Researcher: The target is a peptidase M10 serralysin C-terminal domain-containing protein from Cyanophyceae, possibly just one domain of it, and the binder is a 63-residue minibinder.

Target sequence: MILTGSNAINGTGNSGSNRITGNNANNVLNGSGGNDTLSGLSGNDTLIGGSGNDVLVGGGGNDSFKYATGAAFSNATLGIDTITDFQTANDKIVLSKKTFTALTSNVGFGFSKSSEFAVVANDAAAATSKAFIVYSQGTGNLFYNQNGSSAGFGTGAGFATLTNNSLLAAANFIIEA

Starting binder: DQLVYDLDTNTVYRSSEPESKRIKLTESSPTIKITKKGDSRFPKSKITGSLLEVRGNNVTLLQ

Here is the predicted structure of the unmutated complex.
């Protein structure tokens, strides 16, 4: 599905694998289920992969990659998304506390509890981190580390890969209800 | 080949088709249904999401 026109428009996929391309205005793109490809183009876009393994392309502007399912984190449903063009100066990753239930940071920009986010050198270090959201700089993998410093990820898992290996900081996140 | 929705003209078409093949949506007909037999305005197609609905600035694939 391709959205055209000069004004803001939103697109929502079905349960199949969908390709959704926005326009040059602000778009909210929701893949729903299936393995989707979402492209925001220019504008300030919100990309919601939904369930499955999605490819997310923000494009130009200030884009948000949103992880909110309305339910607690499930590896089997959320899958692992690929974010191909994350821009650290412009873009945000949006995390719902309803999905990432280990988080106790306040709703708002960044992590009000700085211990809840960490950047580590590799995936192995992510599994033993005390942080609940862990970015592996060596791989670009983003993990929900539900059990903290205990071995493994508990009920969590990897949920996104930033394939351009952007440097993430706490300021690149927005916490939502 | 994809479905294209043009917000400025409120039209739907296939990305491979001439502009004259565009279908104008109306308030009384805000949906396009591609049945098993297909919509005669769209030749038998490989378009993912055979049905879409437009409500204001929100476009939804229904199947």
């Amino acid at each position: 599905m391709i959205l055209t026109g000069s004004n803001a428009i939103n697109g929502t996929g079905n349960s199949g694998s969908n390709r959704i391309t926005g326009n040059n205005a602000n778009n909210v793109l929701n893949g729903s289920g299936g393995n989707d490809t979402l492209s925001g183009l220019s504008g300030n876009d919100t990309l919601i992969g939904g369930s499955g393994n999605d490819v997310l392309v923000g494009g130009g502007g200030n884009d948000s990659f949103k992880y909110a399912t309305g339910a607690a984190f499930s590896n089997a449903t959320l899958g692992i998304d690929t974010i191909t063009d994350f821009q650290t100066a412009n873009d945000k990753i949006v995390l719902s506390k309803k999905t990432f239930t280990a988080l106790t940071s306040n709703v708002g920009f960044g992590f009000s509890k700085s211990s809840e986010f960490a950047v580590v050198a590799n995936d192995a270090a992510a599994a033993t981190s005390k942080a609940f959201i862990v970015y592996s700089q060596g791989t670009g993998n983003l993990f929900y580390n539900q059990n903290g410093s205990s071995a493994g990820f508990g009920t969590g898992a990897g949920f996104a890969t930033l394939t351009n290996n952007s440097l993430l900081a706490a300021a690149n996140f927005i916490i939502e209800a | 080949d994809q479905l294209v929705y043009d917000l400025d003209t409120n039209t739907v078409y296939r990305s491979s088709e001439p502009e004259s093949k565009r279908i104008k949506l109306t308030e009384s007909s805000p949906t396009i249904k591609i049945t098993k037999k297909g919509d005669s305005r769209f030749p038998k197609s490989k378009i993912t999401g055979s049905l879409l609905e437009v409500r204001g600035n929100n476009v939804t694939l229904l199947q």

Where do they meet?

Modeller: Along the target's N-terminal strands and loops. The binder's first strand pairs with target Ile2 and Thr4, and its sixth with target Asn10 and Thr12. All structures here, and the binding outcomes drawn from them, are computed rather than measured.

Researcher: The first step is D6E, L7M and Q63G. Binder Asp6 grazes target Thr4 and Gly5, Leu7 rests on target Asn7 and Ile9, and Gln63's backbone hydrogen-bonds to target Asn14. Does the variant bind less well than the reference, our best design so far?

Modeller: Yes, less well, by prediction. Glu6 gains a hydrogen bond to target Thr4 and Met7 keeps leucine's contacts, but Gly63 loses its bond. Binder Asp8 also lets go of target Gly5 and Ser6, which may outweigh the gain.

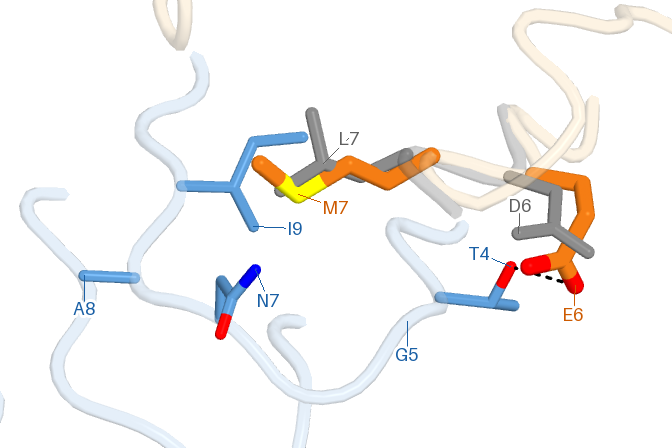
L7M and D6E near target Thr4, Gly5, Asn7 and Ile9, with old side chains gray, new ones orange and target residues blue. Here and below, any dashes link polar atoms that lie close in one sampled model; the text goes by what most predictions agree on, which may be fewer bonds.

Researcher: Binder Gln2 lies against target Ile2 and Arg19, bonding to the latter's backbone. Should I expect Q2R, with D6Y and L7N beside target Thr4, to leave binding intact or change it?

Modeller: Change it, much for the worse, in the prediction. The binder has no reliable placement, so its new contacts are unknown. Polar asparagine may be a poor substitute for leucine against target Ile9.

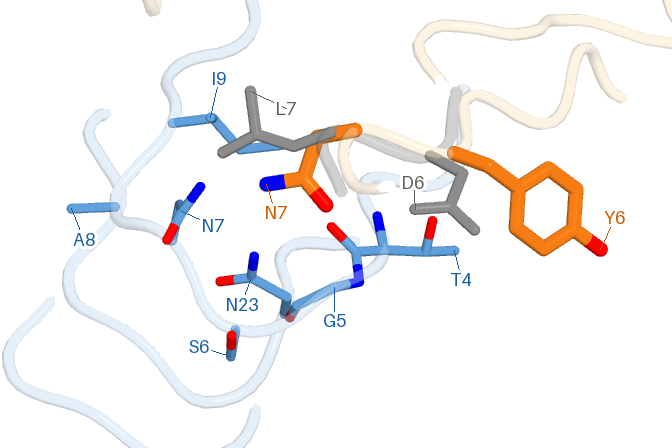
L7N and D6Y near target Thr4, Gly5, Asn7 and Ile9.

Researcher: Binder Asn58, in the sixth strand, hydrogen-bonds to target Asn10. Is N58S, together with D6E at the lightly engaged Asp6, worth pursuing?

Modeller: No, it is predicted to bind far worse, with no convincing complex. Serine may be too short to reach target Asn10, though the glutamate could also be responsible.

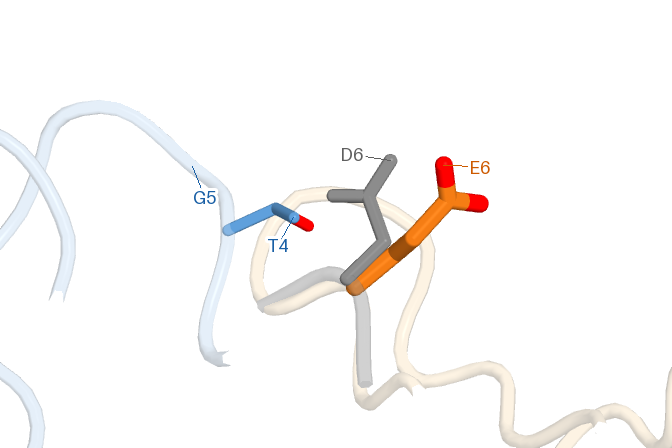
D6E beside target Thr4 and Gly5.

Researcher: Binder Asp8, in a loop, hydrogen-bonds to target Ser6, while Leu61 nestles among target Met1, Gly13, Asn14 and Asn18. Could you check whether D8I with L61F gives the target a stronger partner?

Modeller: No, a far weaker one is predicted, and its position is uncertain. Isoleucine cannot make aspartate's side-chain hydrogen bonds, and phenylalanine may fit leucine's niche poorly.

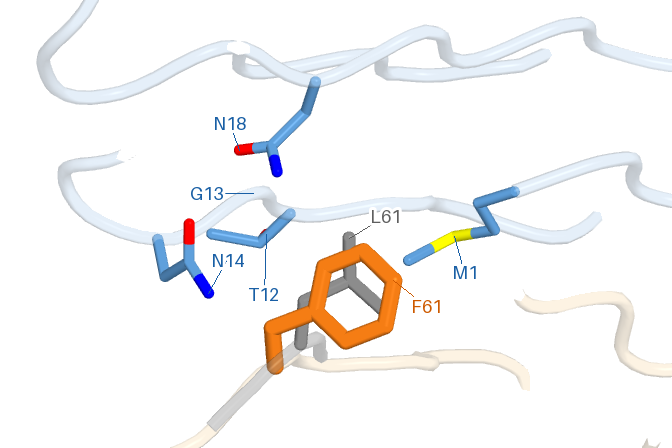
L61F among target Met1, Gly13, Asn14 and Asn18.

Researcher: Binder Leu3 pairs its backbone with target Ile2, Val4 leans on that isoleucine, and Asn58 bonds to target Asn10. Does binding rise after L3V, V4D and N58G?

Modeller: No, predicted binding falls sharply, and no trustworthy arrangement emerges. Aspartate would put a charge against a hydrocarbon side chain, and glycine could loosen the sixth strand.

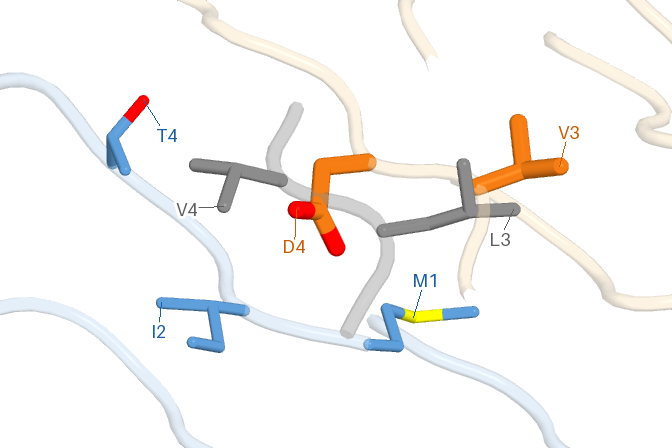
V4D and L3V near target Met1, Ile2 and Thr4.

Researcher: Binder Leu3, Tyr5 and Leu7 supply the backbone pairing with target Ile2 and Thr4, and Tyr5 and Leu7 also cover target Ile9. How does a variant with L3Y, Y5W and L7A fare?

Modeller: It fares far worse in the prediction, without a settled binding mode. Tryptophan may crowd target Ile9, while alanine offers it little surface.

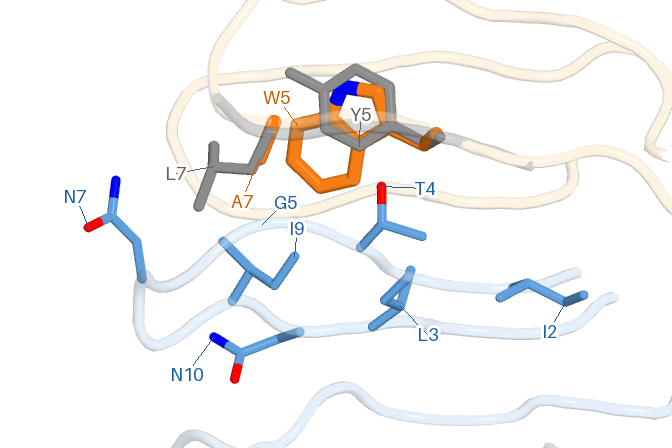
Y5W and L7A near target Ile2, Thr4 and Ile9.

Researcher: Next come L7I, K37R and T60I. Binder Leu7 touches target Asn7 and Ile9, Lys37 in the third strand has no lasting target contact, and Thr60 sits on target Thr12. Does this variant bind less well than the reference?

Modeller: No, it is predicted to bind better, and all three mutations enter the reference. Ile7 adds contact with target Gly5, Ile60 stays on target Thr12, and Arg37 remains unengaged. Binder Asp6 and Asp8 gain packing, although Tyr5 and Asn57 give up some hydrogen bonding. Closer packing may explain the gain, but no mutation is isolated.

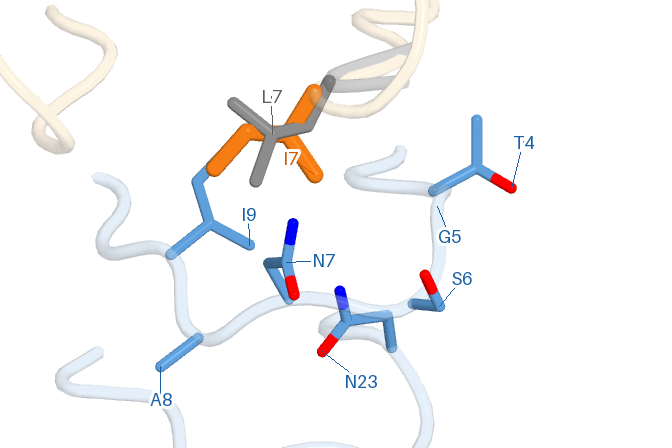
L7I near target Thr4, Gly5, Asn7 and Ile9.

Researcher: Binder Ile7 now covers target Gly5, Asn7 and Ile9, while the binder's loop residue Asp39 has no regular target contact. Should I expect I7K with D39N to leave binding intact or change it?

Modeller: Change it, for the worse, as modelled. Lys7 trades target Gly5 for Ala8, and Asn39 stays unengaged. Binder Tyr5 regains a bond to target Thr4, but Asp6 stops packing there. The altered packing may contribute, though D39N could matter indirectly.

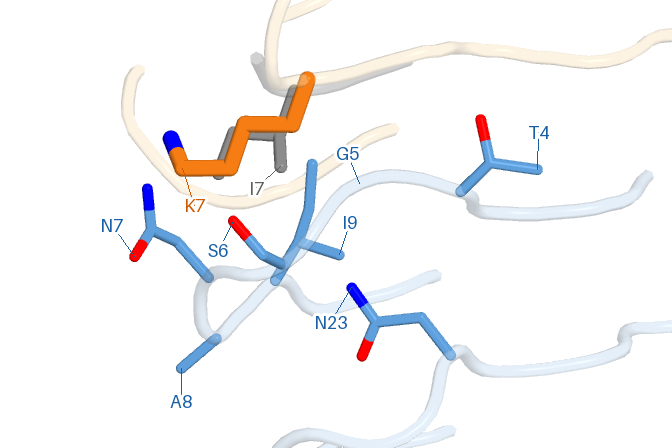
I7K near target Gly5, Asn7, Ala8 and Ile9.

Researcher: Binder Gln2, Leu3 and Tyr5 all meet target Ile2, with Tyr5 also against target Ile9. Is the variant with Q2M, L3E and Y5D worth pursuing?

Modeller: No, its computed binding is far worse, and it cannot be placed with confidence. Aspartate removes the aromatic cover from target Ile9 and generally suits strands poorly, which could undo the pairing.

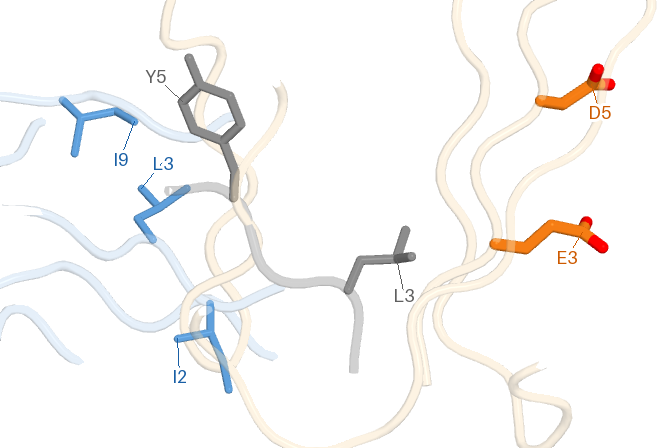
Y5D and L3E, laid onto the earlier design's pose, near target Ile2, Leu3 and Ile9.

Researcher: Binder Leu3 pairs with target Ile2, Asp8 holds target Gly5 and Ser6, and Tyr13 in the second strand brushes target Thr4. Do L3Q, D8Q and Y13N give the target a stronger partner?

Modeller: No, a much weaker one is expected, with no dependable docking. Glutamine may be too long to reproduce Asp8's bonds, and losing Tyr13 could unsettle the binder's own sheet.

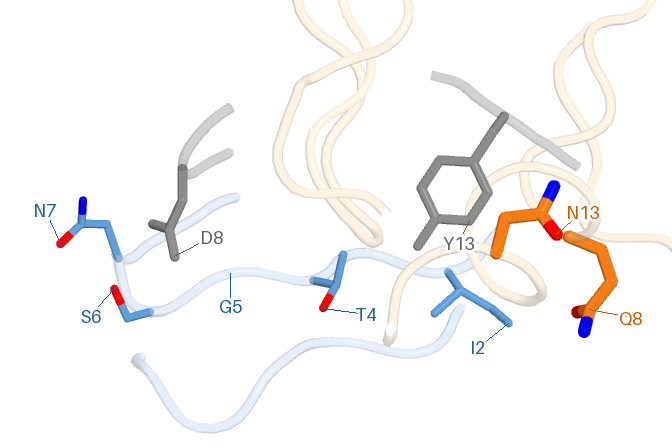
D8Q and Y13N, laid onto the earlier design's pose, near target Thr4, Gly5 and Ser6.

Researcher: Binder Ile7 lies on target Gly5, Asn7 and Ile9, and Pro43, in the fourth strand, has no stable target contact. Does binding rise after I7K with P43V?

Modeller: Yes, predicted binding rises greatly, and this becomes the reference. Lys7 keeps the backbone bond to target Thr4 but packs only against Ile9. Binder Tyr5 and Asp6 gain hydrogen bonds to target Thr4, and Asp8 gains one to the backbone of target Asn7. Since I7K lost when paired with D39N, lysine alone is an unlikely explanation. Val43 stays off the interface, but replacing proline may steady its strand.

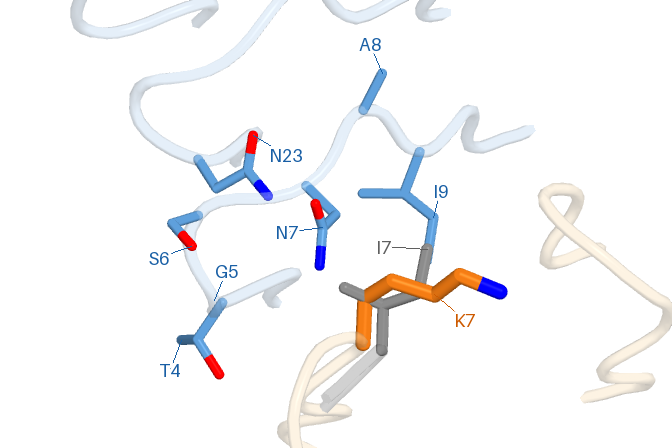
I7K near target Thr4, Asn7 and Ile9.

Researcher: Binder Ile60 rests on target Thr12, and Leu62 only skims target Asn14. How does I60F with L62R fare?

Modeller: It fares about equally in the prediction, so the reference stays. Phe60 and Arg62 make the same contacts as their predecessors, suggesting room for varied side chains here.

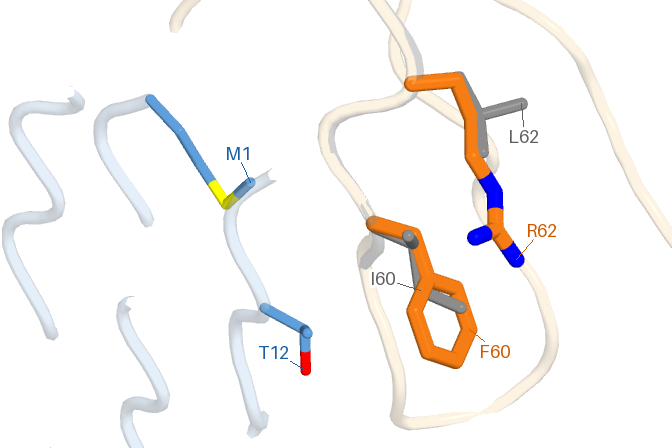
I60F and L62R with target Met1 and Thr12.

Researcher: Binder Val59 fits against target Met1, Leu3 and Ile9, and Leu61 against target Gly13, Asn14 and Asn18. Both pair with target Thr12. Does V59T with L61E bind less well?

Modeller: Yes, far less well by prediction, and no clear complex forms. Threonine resembles valine in shape but would bring a hydroxyl into a hydrophobic patch, while glutamate's charge may be costly to bury.

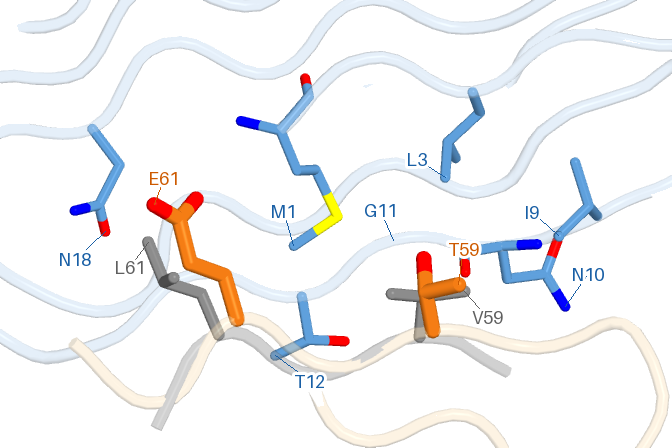
V59T and L61E, laid onto the earlier design's pose, near target Met1, Leu3, Ile9 and Thr12.

Researcher: Binder Val4 touches target Ile2, and Asp6 both packs against and hydrogen-bonds to target Thr4. Should I expect V4M with D6E to leave binding intact or change it?

Modeller: Change it, much for the worse, as computed. Met4 keeps its contact, but Glu6 lies on target Thr4 and Gly5 without the hydrogen bond. Binder Lys7 loses its backbone bond to Thr4, and Asp8 shifts its packing from target Ser6 to Asn7. The longer side chains may pry this end of the pairing apart.

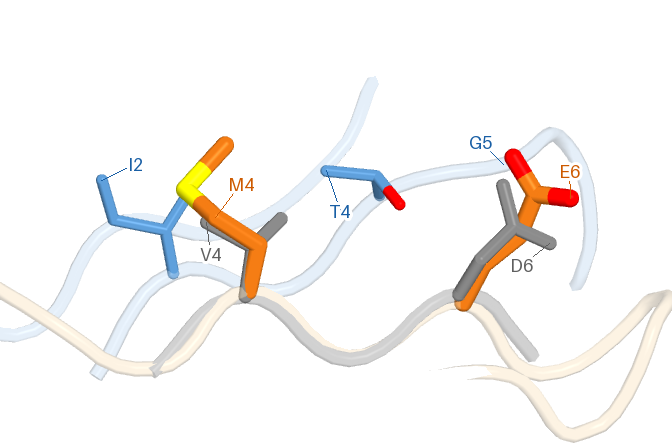
D6E and V4M near target Ile2, Thr4 and Gly5.

Researcher: Binder Leu3 meets target Ile2 through its backbone, and Asn58 bonds to target Asn10. Is L3R with N58D worth pursuing?

Modeller: No, it is predicted to bind worse. Both bonds survive, yet binder Asp8, Leu52 and Leu61 lose contacts with target Asn7, Met1 and Asn18 respectively. The contacts at the mutated positions don't explain those losses.

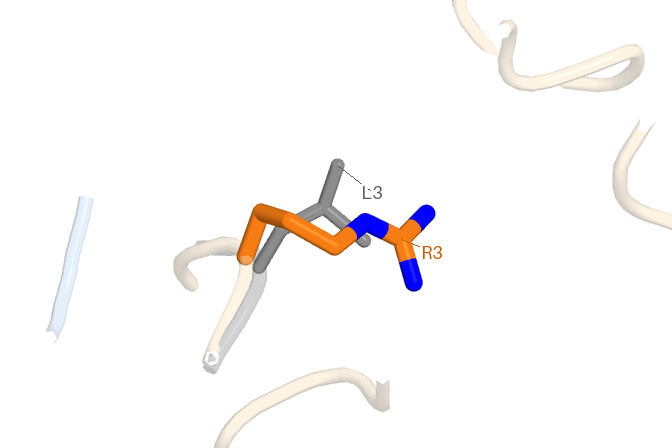
L3R, with no target residue close enough to be drawn.

Researcher: Binder Lys7 touches target Ile9, Ile60 touches target Thr12, and Leu62 hardly reaches target Asn14. Could you check whether K7Y, I60E and L62F make a stronger partner?

Modeller: No, a weaker one is predicted. Those contacts persist, and Tyr7 even adds target Asn7, so they leave the result unexplained. Glutamate may suit the sixth strand less than isoleucine or phenylalanine does.

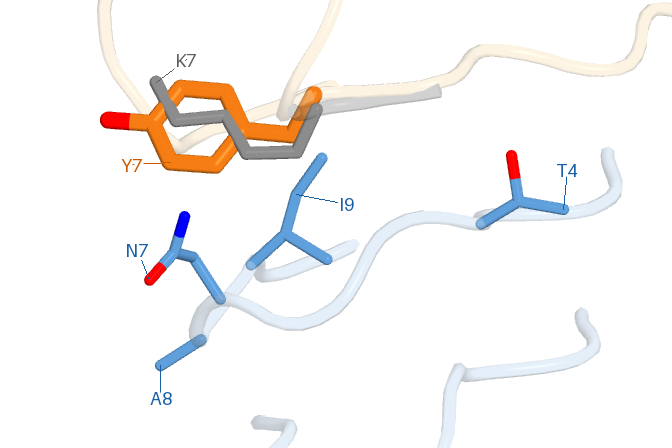
K7Y near target Thr4, Asn7, Ala8 and Ile9.

Researcher: Binder Val4 sits on target Ile2, Asp8 hydrogen-bonds to target Ser6 and Asn7, and Asn57 pairs with target Asn10. Does binding rise after V4I, D8S and N57D?

Modeller: No, modelled binding falls steeply. Ile4 adds contact with target Thr4 and Asp57 keeps the pairing, but Ser8 scarcely reaches the target loop, and binder Asp6 loses its bond to Thr4. Serine probably cannot replace a carboxylate that accepts several hydrogen bonds.

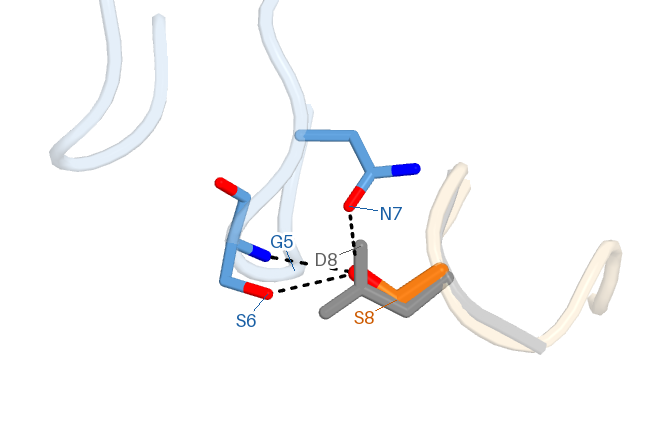
D8S beside target Gly5, Ser6 and Asn7.

Researcher: Binder Val4 contacts target Ile2, Asp6 bonds to target Thr4, and Leu61 lies among target Gly13, Asn14 and Asn18. How does the variant with V4I, D6E and L61F fare?

Modeller: It fares worse in the prediction. Ile4 also reaches target Thr4, but Glu6 lacks the hydrogen bond there. Phe61 trades target Gly13 and Asn18 for Met1, and binder Ile60 leaves target Thr12, although Leu62's backbone gains a bond to target Asn14. The added bulk may disturb the fit of both strands.

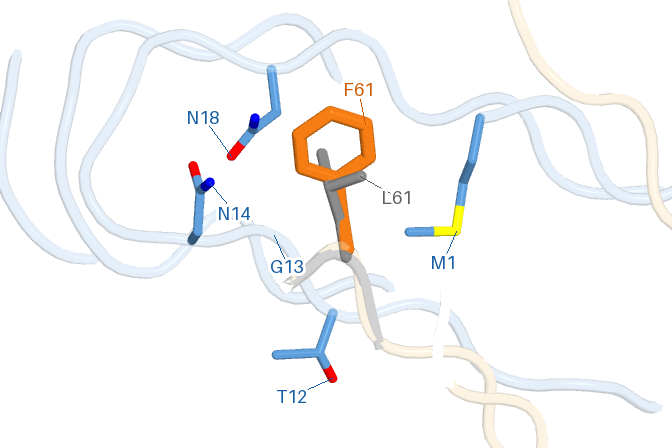
L61F near target Met1, Thr12, Gly13, Asn14 and Asn18.

Researcher: Which design is best overall?

Modeller: The reference from the step with I7K and P43V. It differs from the start by L7K, K37R, P43V and T60I, is predicted to bind far better, and has a confidently modelled interface.

Its sequence: DQLVYDKDTNTVYRSSEPESKRIKLTESSPTIKITKRGDSRFVKSKITGSLLEVRGNNVILLQ

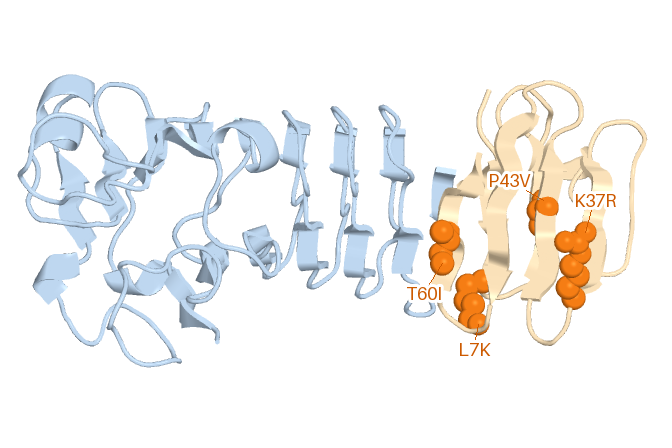
The final complex, target pale blue and binder pale orange, with side chains that differ from the start as orange spheres.

Researcher: What does this target want from a binder?

Modeller: The predictions favor backbone pairing along two strands: binder positions 3, 5 and 7 with target Ile2 and Thr4, and positions 57, 59 and 61 with target Asn10 and Thr12. Because mutations always come in groups, the side-chain preferences are inferences.

For packing, they favor binder Val4 on target Ile2, Tyr5 and Val59 on the hydrophobic patch around target Leu3 and Ile9, and Leu61 beside target Gly13 and Asn18. For hydrogen bonds, they favor short polar side chains: binder Asp6 at target Thr4, Asp8 at target Ser6 and Asn7, and Asn58 at target Asn10. Binder position 60 accepts isoleucine or phenylalanine, and position 7 seems to need enough hydrocarbon to reach target Ile9, with lysine doing well alongside Val43.

The predictions argue against charges at binder positions 4, 5 and 61, a polar residue at 59, larger side chains at 6 and 61, and replacing Asp8.